The target is a bacterial DDE-type integrase/transposase/recombinase, possibly a single domain of it.

Target sequence: QNLLNQKFNPDKPNQVWSTDFTYISIGYKKYVYLCAILDLYSRKCIAWKLSHHMDAKLACDTLELALNKRKIEETLLFHSDQGSQFKARELRKIIDDNTIMHSFSKPGYPYE

Starting antibody Fv, numbered sequentially along each chain: VH: QVQLVQSGAEVKKPGSSVKVSCKASGGTFSSRYVSWVRQAPGQGLEWMGGILSFFDVINYAQKFQGRVTITADESSAYMELSSLRSEDTAVYYCATDLPFRFLLALFYWGQGTLVTVSS VL: DIQMTQSPSTLSASVGDRVTITCRASQNIKKLLAWYQQKPGKAPNLLIYKASTLQTGVPSRFSGSGSGTEFTLTISSLQPDDLATYYCQQGRKLITFGQGTKVEVK

Predicted starting complex, target first:
Amino acid sequence: QNLLNQKFNPDKPNQVWSTDFTYISIGYKKYVYLCAILDLYSRKCIAWKLSHHMDAKLACDTLELALNKRKIEETLLFHSDQGSQFKARELRKIIDDNTIMHSFSKPGYPYE
Amino acid sequence: QVQLVQSGAEVKKPGSSVKVSCKASGGTFSSRYVSWVRQAPGQGLEWMGGILSFFDVINYAQKFQGRVTITADESSAYMELSSLRSEDTAVYYCATDLPFRFLLALFYWGQGTLVTVSS
Amino acid sequence: DIQMTQSPSTLSASVGDRVTITCRASQNIKKLLAWYQQKPGKAPNLLIYKASTLQTGVPSRFSGSGSGTEFTLTISSLQPDDLATYYCQQGRKLITFGQGTKVEVK
Repeated sequence: QNLLNQKFNPDKPNQVWSTDFTYISIGYKKYVYLCAILDLYSRKCIAWKLSHHMDAKLACDTLELALNKRKIEETLLFHSDQGSQFKARELRKIIDDNTIMHSFSKPGYPYE
Repeated sequence: QVQLVQSGAEVKKPGSSVKVSCKASGGTFSSRYVSWVRQAPGQGLEWMGGILSFFDVINYAQKFQGRVTITADESSAYMELSSLRSEDTAVYYCATDLPFRFLLALFYWGQGTLVTVSS
Repeated sequence: DIQMTQSPSTLSASVGDRVTITCRASQNIKKLLAWYQQKPGKAPNLLIYKASTLQTGVPSRFSGSGSGTEFTLTISSLQPDDLATYYCQQGRKLITFGQGTKVEVK
């Protein structure tokens, strides 16, 4: 029941990528974080990475992995939540060095 | 094929504000990047800013940062320019990209709105 | 900001001439370059996008080429209807226009 999936339907790949962080339990009060990037045209996960830290490096590494897998010929919209890892200077540099427009979800509009 | 119709010409005094509207028919603004471009008499085209409202993406040209506000809904886009000066006398155009594309090219243009700023 | 520089600023040519307008970007814009035609008193019209793709309805005498930082609009055989000002525009980092090239028919 993802509102983005219901109302925005790209007609080719690499127009909109969505990203999200999730937690994976690996024991008692121990987690790793998964960053995944999906292409909203195919709903395919383009890239993912795990880390013990939910930080800008994880987001940057995942985005660079996705950019290495896909040829971006037109401006790409990269959609994320408003987490501090997605507002970091390191991520902004990757966005500025590529043909990417960064979009943030509104508070209270969860992806589902 | 979207058609863009803009509000009528305006005469304004220095220091005031102007709000120009752009109405879409045959399409919506929510899935399109909508730009505002101005052209002073005898001069070239100058991009002011743009909006992709579905994703709340708003961009302003540095020259206009702090004086321009761009908004849009499904069928209408607006550009408000404050602290007007005589140099702001120009024709103001709205223009859009294709839906669901971000070429950042301007496929469809409004007819233009003349704003005259004079004492 | 990416600056776009067109040359020449004005050109005068005869009907049937091959006309070439160039546009240089201050940074690599890949192929994210558009060309517009504007006739006096009218809104601009898109001619070419992605450097070389002709917009629907544009006569085949218009063509575009280039990538990176240098781009060319060519009119293979100038017609009287081509009296206009032509603008290039980059779309890689927001939007910036060139200063325009006025084409006059002799």

All structures and effects here come from computational prediction, not measurement.

## Variant 1: heavy L103Y

Assuming the binder acquires heavy L103Y, the complex is predicted to be less stable than the baseline, here the starting design. In CDR-H3, L103 rests against target E74. With tyrosine the binder has no reliable placement, so new contacts cannot be read, but the larger ring may not fit.

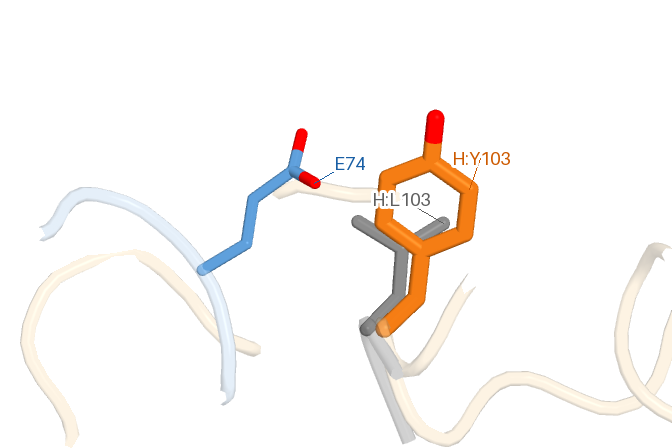
Heavy L103Y beside target E74, with the old side chain gray, the new one orange and target residues blue. These views use one predicted model apiece and draw its polar contacts as dashes; the discussion ignores those that don't recur across predictions.

## Variant 2: heavy R101S and F102Y

The variant with heavy R101S and F102Y may well bind far less tightly than the baseline, according to the prediction. In CDR-H3, R101 forms a salt bridge with target E74, while F102 lies against target V16, T75 and L77 and hydrogen-bonds to T75 through its backbone. The variant's binding position is uncertain. Losing the charge or pushing a hydroxyl into a hydrophobic patch could each be responsible.

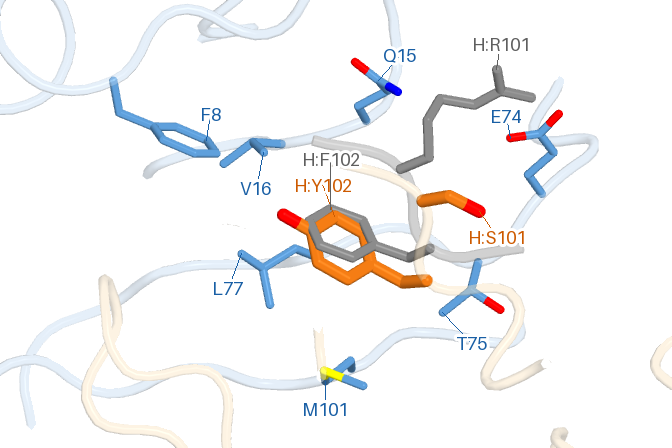
Heavy R101S and F102Y with target F8, Q15, V16, E74, T75, L77 and M101.

## Variant 3: light I29V

Introduced into the binder, light I29V leaves the predicted affinity about the same. Neither side chain at this CDR-L1 position keeps in contact with the target, which probably explains why trimming a methyl group matters little.

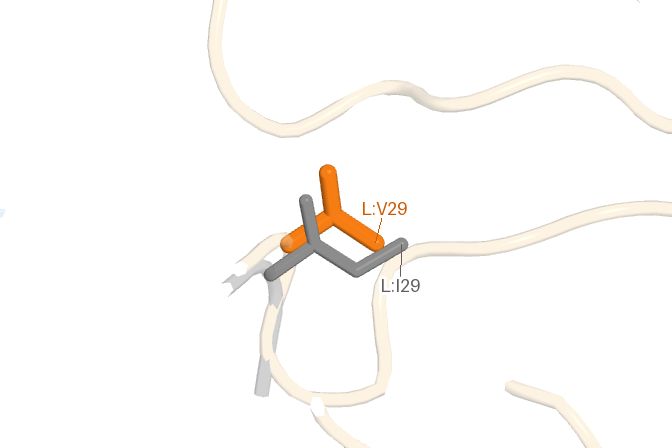
Light I29V, with no target residue near enough to draw.

## Variant 4: heavy R101P

For binding to the target, heavy R101P is predicted to be harmful. Arginine pairs with target E74 but also sits near the like charge of target K12, and proline yields no dependable complex. Removing that repulsion apparently does not repay the lost salt bridge, though proline may also distort CDR-H3.

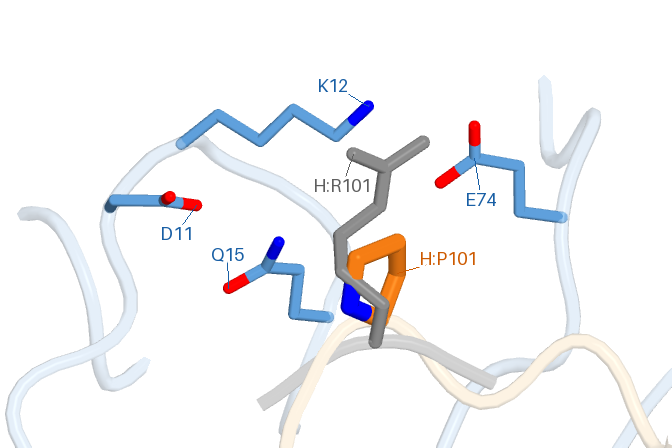
Heavy R101P with target D11, K12, Q15 and E74.

## Variant 5: heavy A105G

Once heavy A105G is introduced, the Fv is predicted to be a far tighter binder, and this becomes the baseline. Neither residue at this CDR-H3 position engages the target, so the changes lie elsewhere. Heavy L52 now meets target L77, heavy F100 reaches target N9, and heavy framework E74 forms a salt bridge with target K7. Heavy L103 leaves target E74, and light K50 is no longer close to the like-charged target K12. Glycine's flexibility may let the loop, and with it the whole Fv, settle better.

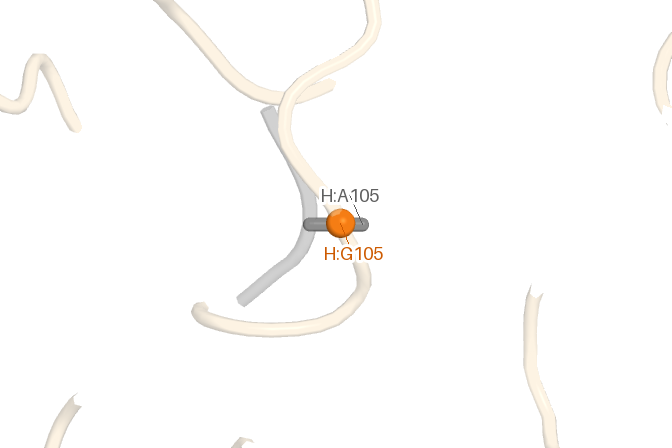
Heavy A105G, with no target residue close enough to show.

## Variant 6: light R92F

With light R92F in the binder, the modelled complex is less stable. In CDR-L3, R92 lies against target T99 and hydrogen-bonds to the backbone of the target's helical D96 and D97. Phenylalanine keeps the T99 contact but cannot donate hydrogen bonds, the likely cost. The salt bridge from heavy E74 to target K7 also disappears.

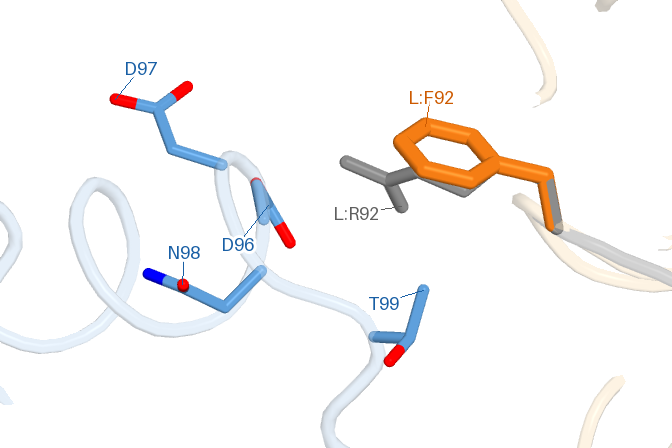
Light R92F with target D96, D97, N98 and T99.

## Variant 7: light L32N

Taken alone, light L32N is expected to bind far less tightly than the baseline. In CDR-L1, L32 sits against target T99, which asparagine only grazes. This suggests that the spot needs nonpolar bulk, which a polar amide supplies poorly.

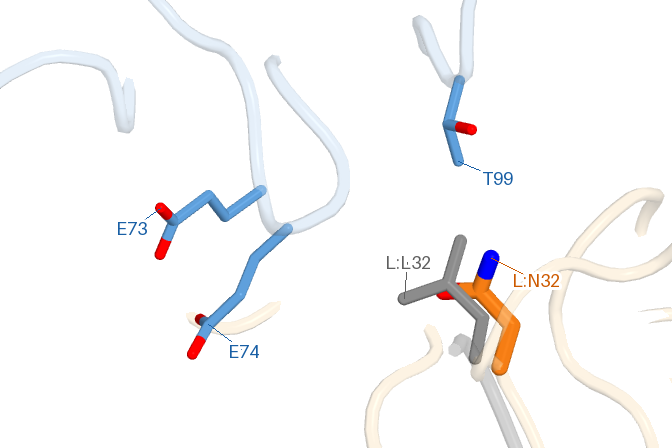
Light L32N with target E73, E74 and T99.

## Variant 8: heavy L104H and light K93I

Introduced together, heavy L104H and light K93I severely compromise the predicted affinity. In the baseline, L104 of CDR-H3 leans on target E74, and K93 of CDR-L3 only brushes target D96. The variant cannot be placed with confidence. The leucine's firmer contact makes its loss the likelier cause, but neither swap is tested alone.

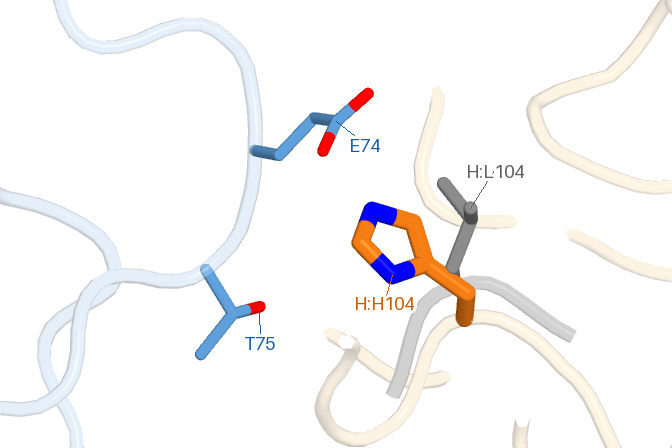
Heavy L104H with target E74 and T75.

## Variant 9: heavy F55W and light I29V

For binding, heavy F55W with light I29V is predicted to be beneficial, and both swaps enter the baseline. In CDR-H2, F55 contacts target F8 and L77. Tryptophan gives up F8 but spans target V16, L77 and H79, and its backbone hydrogen-bonds to target S103. The broader ring seems to suit this largely hydrophobic strand surface. Light V29 stays clear of the target and was neutral on the starting design, so the tryptophan probably supplies the gain.

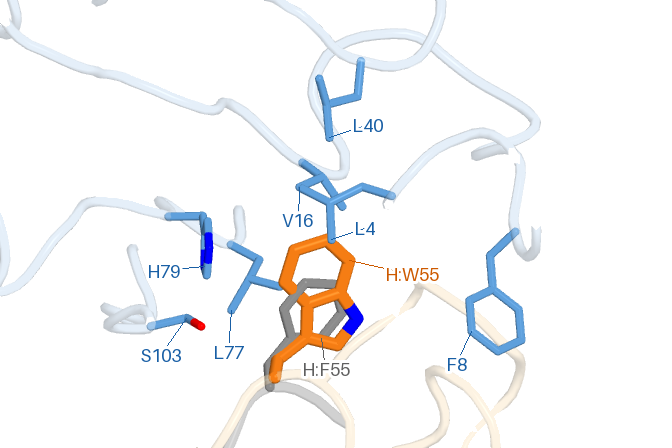
Heavy F55W with target L4, F8, V16, L40, L77, H79 and S103.

## Variant 10: heavy L52I and L104F

Once heavy L52I and L104F are introduced, the Fv is a weaker binder in the prediction. Position 52 in CDR-H2 shifts from target L77 to M101, and heavy V57 loses its own contact with M101. F104 touches target E74 as leucine did, but heavy R101 switches its salt bridge from target E74 to D11. Both swaps stay hydrophobic, so shape probably matters, though their effects cannot be separated.

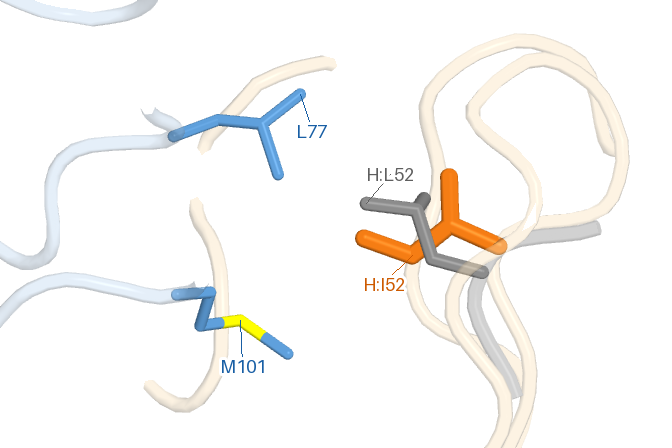
Heavy L52I with target L77 and M101.

## Variant 11: heavy L103P

Should the binder acquire heavy L103P, the complex is predicted to be far less stable. In the current baseline, L103 lies against target M101. Proline loses its hold on the target, although heavy F102 picks up target V16. The missing hydrophobic contact and a constrained CDR-H3 backbone are both plausible causes.

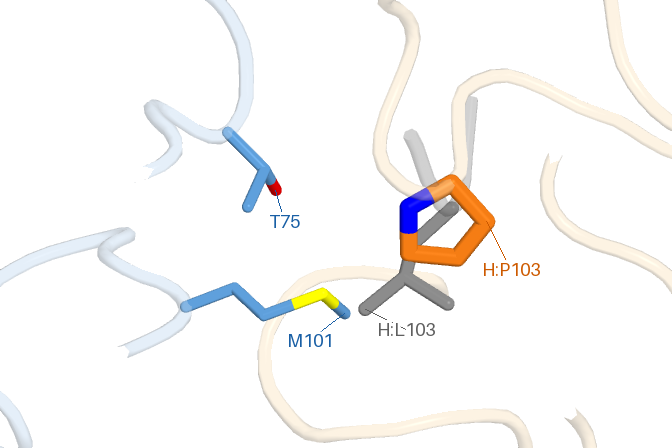
Heavy L103P with target T75 and M101.

## Variant 12: light K50H

Taken alone, the light K50H variant is computed to bind about as tightly as the baseline and is not carried forward. In CDR-L2, K50 lies alongside target E74 and forms a salt bridge with it. Histidine instead hydrogen-bonds to the backbone of target E73. The trade appears even, perhaps because heavy R101 already offers E74 a positive partner.

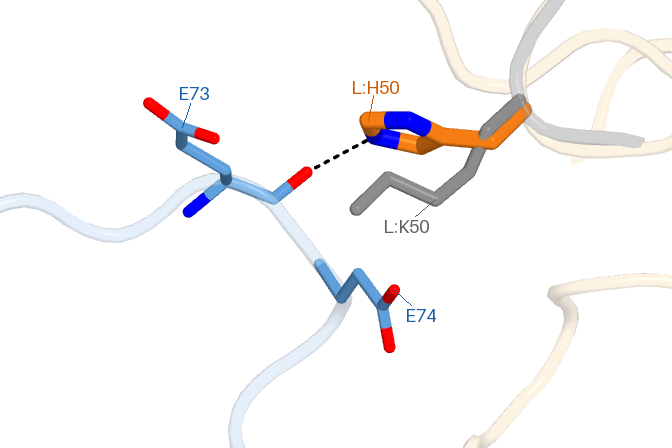
Light K50H with target E73 and E74.

## Variant 13: heavy F102D and L103Q

Introduced as a pair, heavy F102D and L103Q give a much lower predicted affinity. F102 covers target T75 and L77 and makes a backbone hydrogen bond to T75, while L103 meets target M101. No trustworthy arrangement emerges for the variant. Polar side chains likely suit this hydrophobic surface poorly, and aspartate also brings negative charge near target E74, but neither swap is isolated.

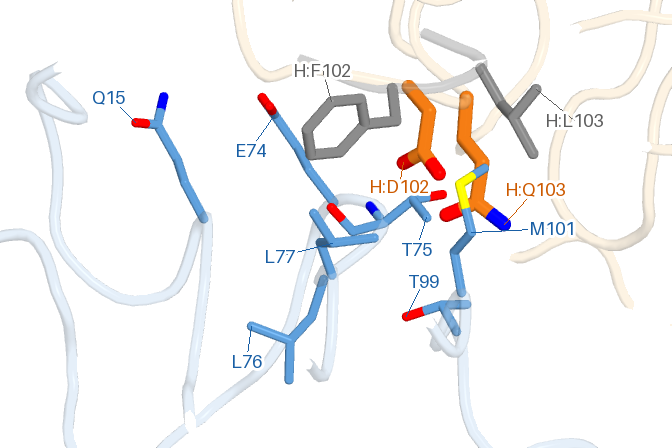
Heavy F102D and L103Q, laid onto the earlier design's pose, with target Q15, E74, T75, L76, L77, T99 and M101.

## Variant 14: heavy S31Y and F54I

For binding to the target, combining heavy S31Y and F54I is modelled as harmful. In CDR-H1, S31 just skims target F8, and tyrosine makes fuller contact. In CDR-H2, F54 rests on that same F8, while isoleucine falls away from the target. The new ring may not make up for the lost one, though the swaps are only seen together.

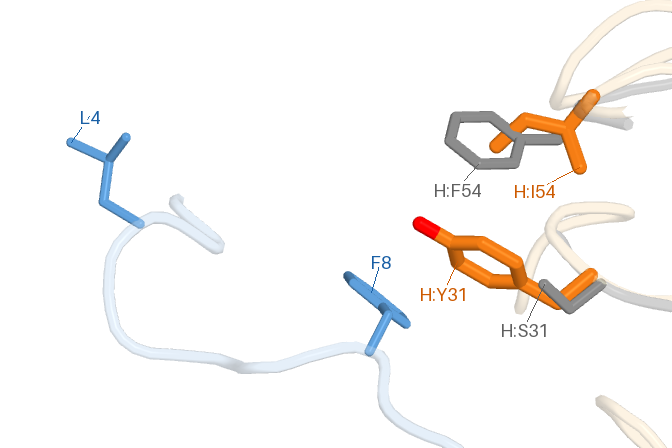
Heavy S31Y and F54I with target L4 and F8.

## Variant 15: heavy S31N and R101P

Once heavy S31N and R101P are introduced, the Fv is expected to be a far weaker binder. Asparagine contacts target F8 more fully than serine, and proline touches target E74 without arginine's salt bridge. Heavy L103 gains target T75, but heavy L52 loses target L77 and heavy L104 loses target E74. Since R101P alone hurt the starting design, it is the likelier cause.

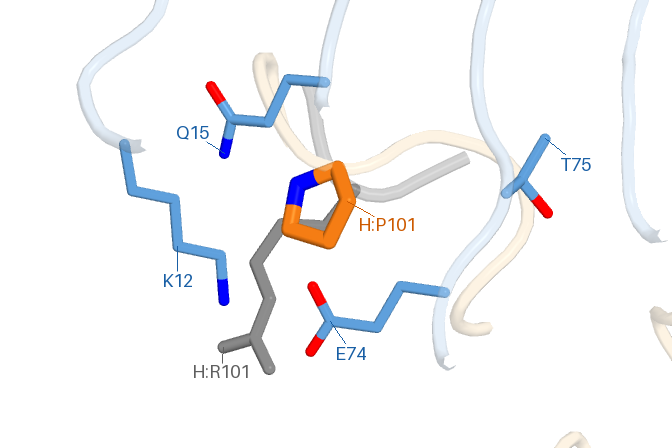
Heavy R101P with target K12, Q15, E74 and T75.

## The resulting design

The best design is variant 9, carrying heavy F55W, heavy A105G and light I29V. Its interface is modelled with confidence, and it is predicted to bind far better than the start.

Final sequence: VH: QVQLVQSGAEVKKPGSSVKVSCKASGGTFSSRYVSWVRQAPGQGLEWMGGILSFWDVINYAQKFQGRVTITADESSAYMELSSLRSEDTAVYYCATDLPFRFLLGLFYWGQGTLVTVSS VL: DIQMTQSPSTLSASVGDRVTITCRASQNVKKLLAWYQQKPGKAPNLLIYKASTLQTGVPSRFSGSGSGTEFTLTISSLQPDDLATYYCQQGRKLITFGQGTKVEVK

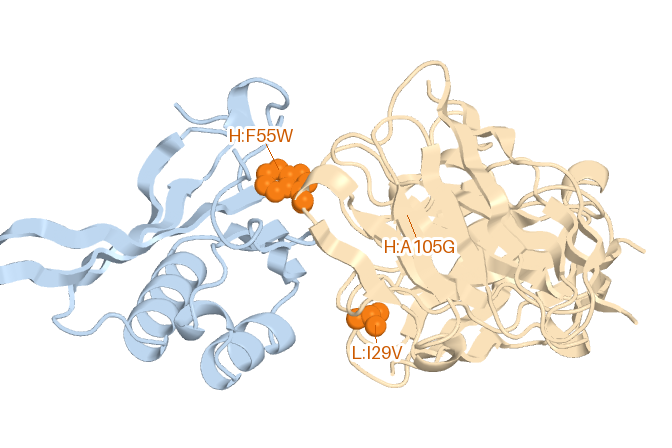
The whole final complex, with the target pale blue, the binder pale orange and side chains that differ from the start as orange spheres.

## What this target wants

The predictions favor hydrophobic cover of the target's strands: tryptophan at heavy 55 over V16, L77 and H79, heavy L52 and F102 on L77, and heavy L103 on M101. In the target's loops, they favor keeping the rings of heavy F54 and F100 on F8, heavy L104 against E74, and light L32 on T99. Glycine at heavy 105 gives the largest predicted gain without touching the target.

Among polar contacts, they favor arginine at heavy 101 for target E74 and a hydrogen-bond donor, arginine, at light 92 for the backbone around target D97. Light 50 tolerates histidine, and light 29 takes isoleucine or valine.

They disfavor proline at heavy 101 or 103, tyrosine at heavy 103 and asparagine at light 32. More polar side chains at heavy 102 and 104 also look unfavorable, although that evidence comes only from paired swaps.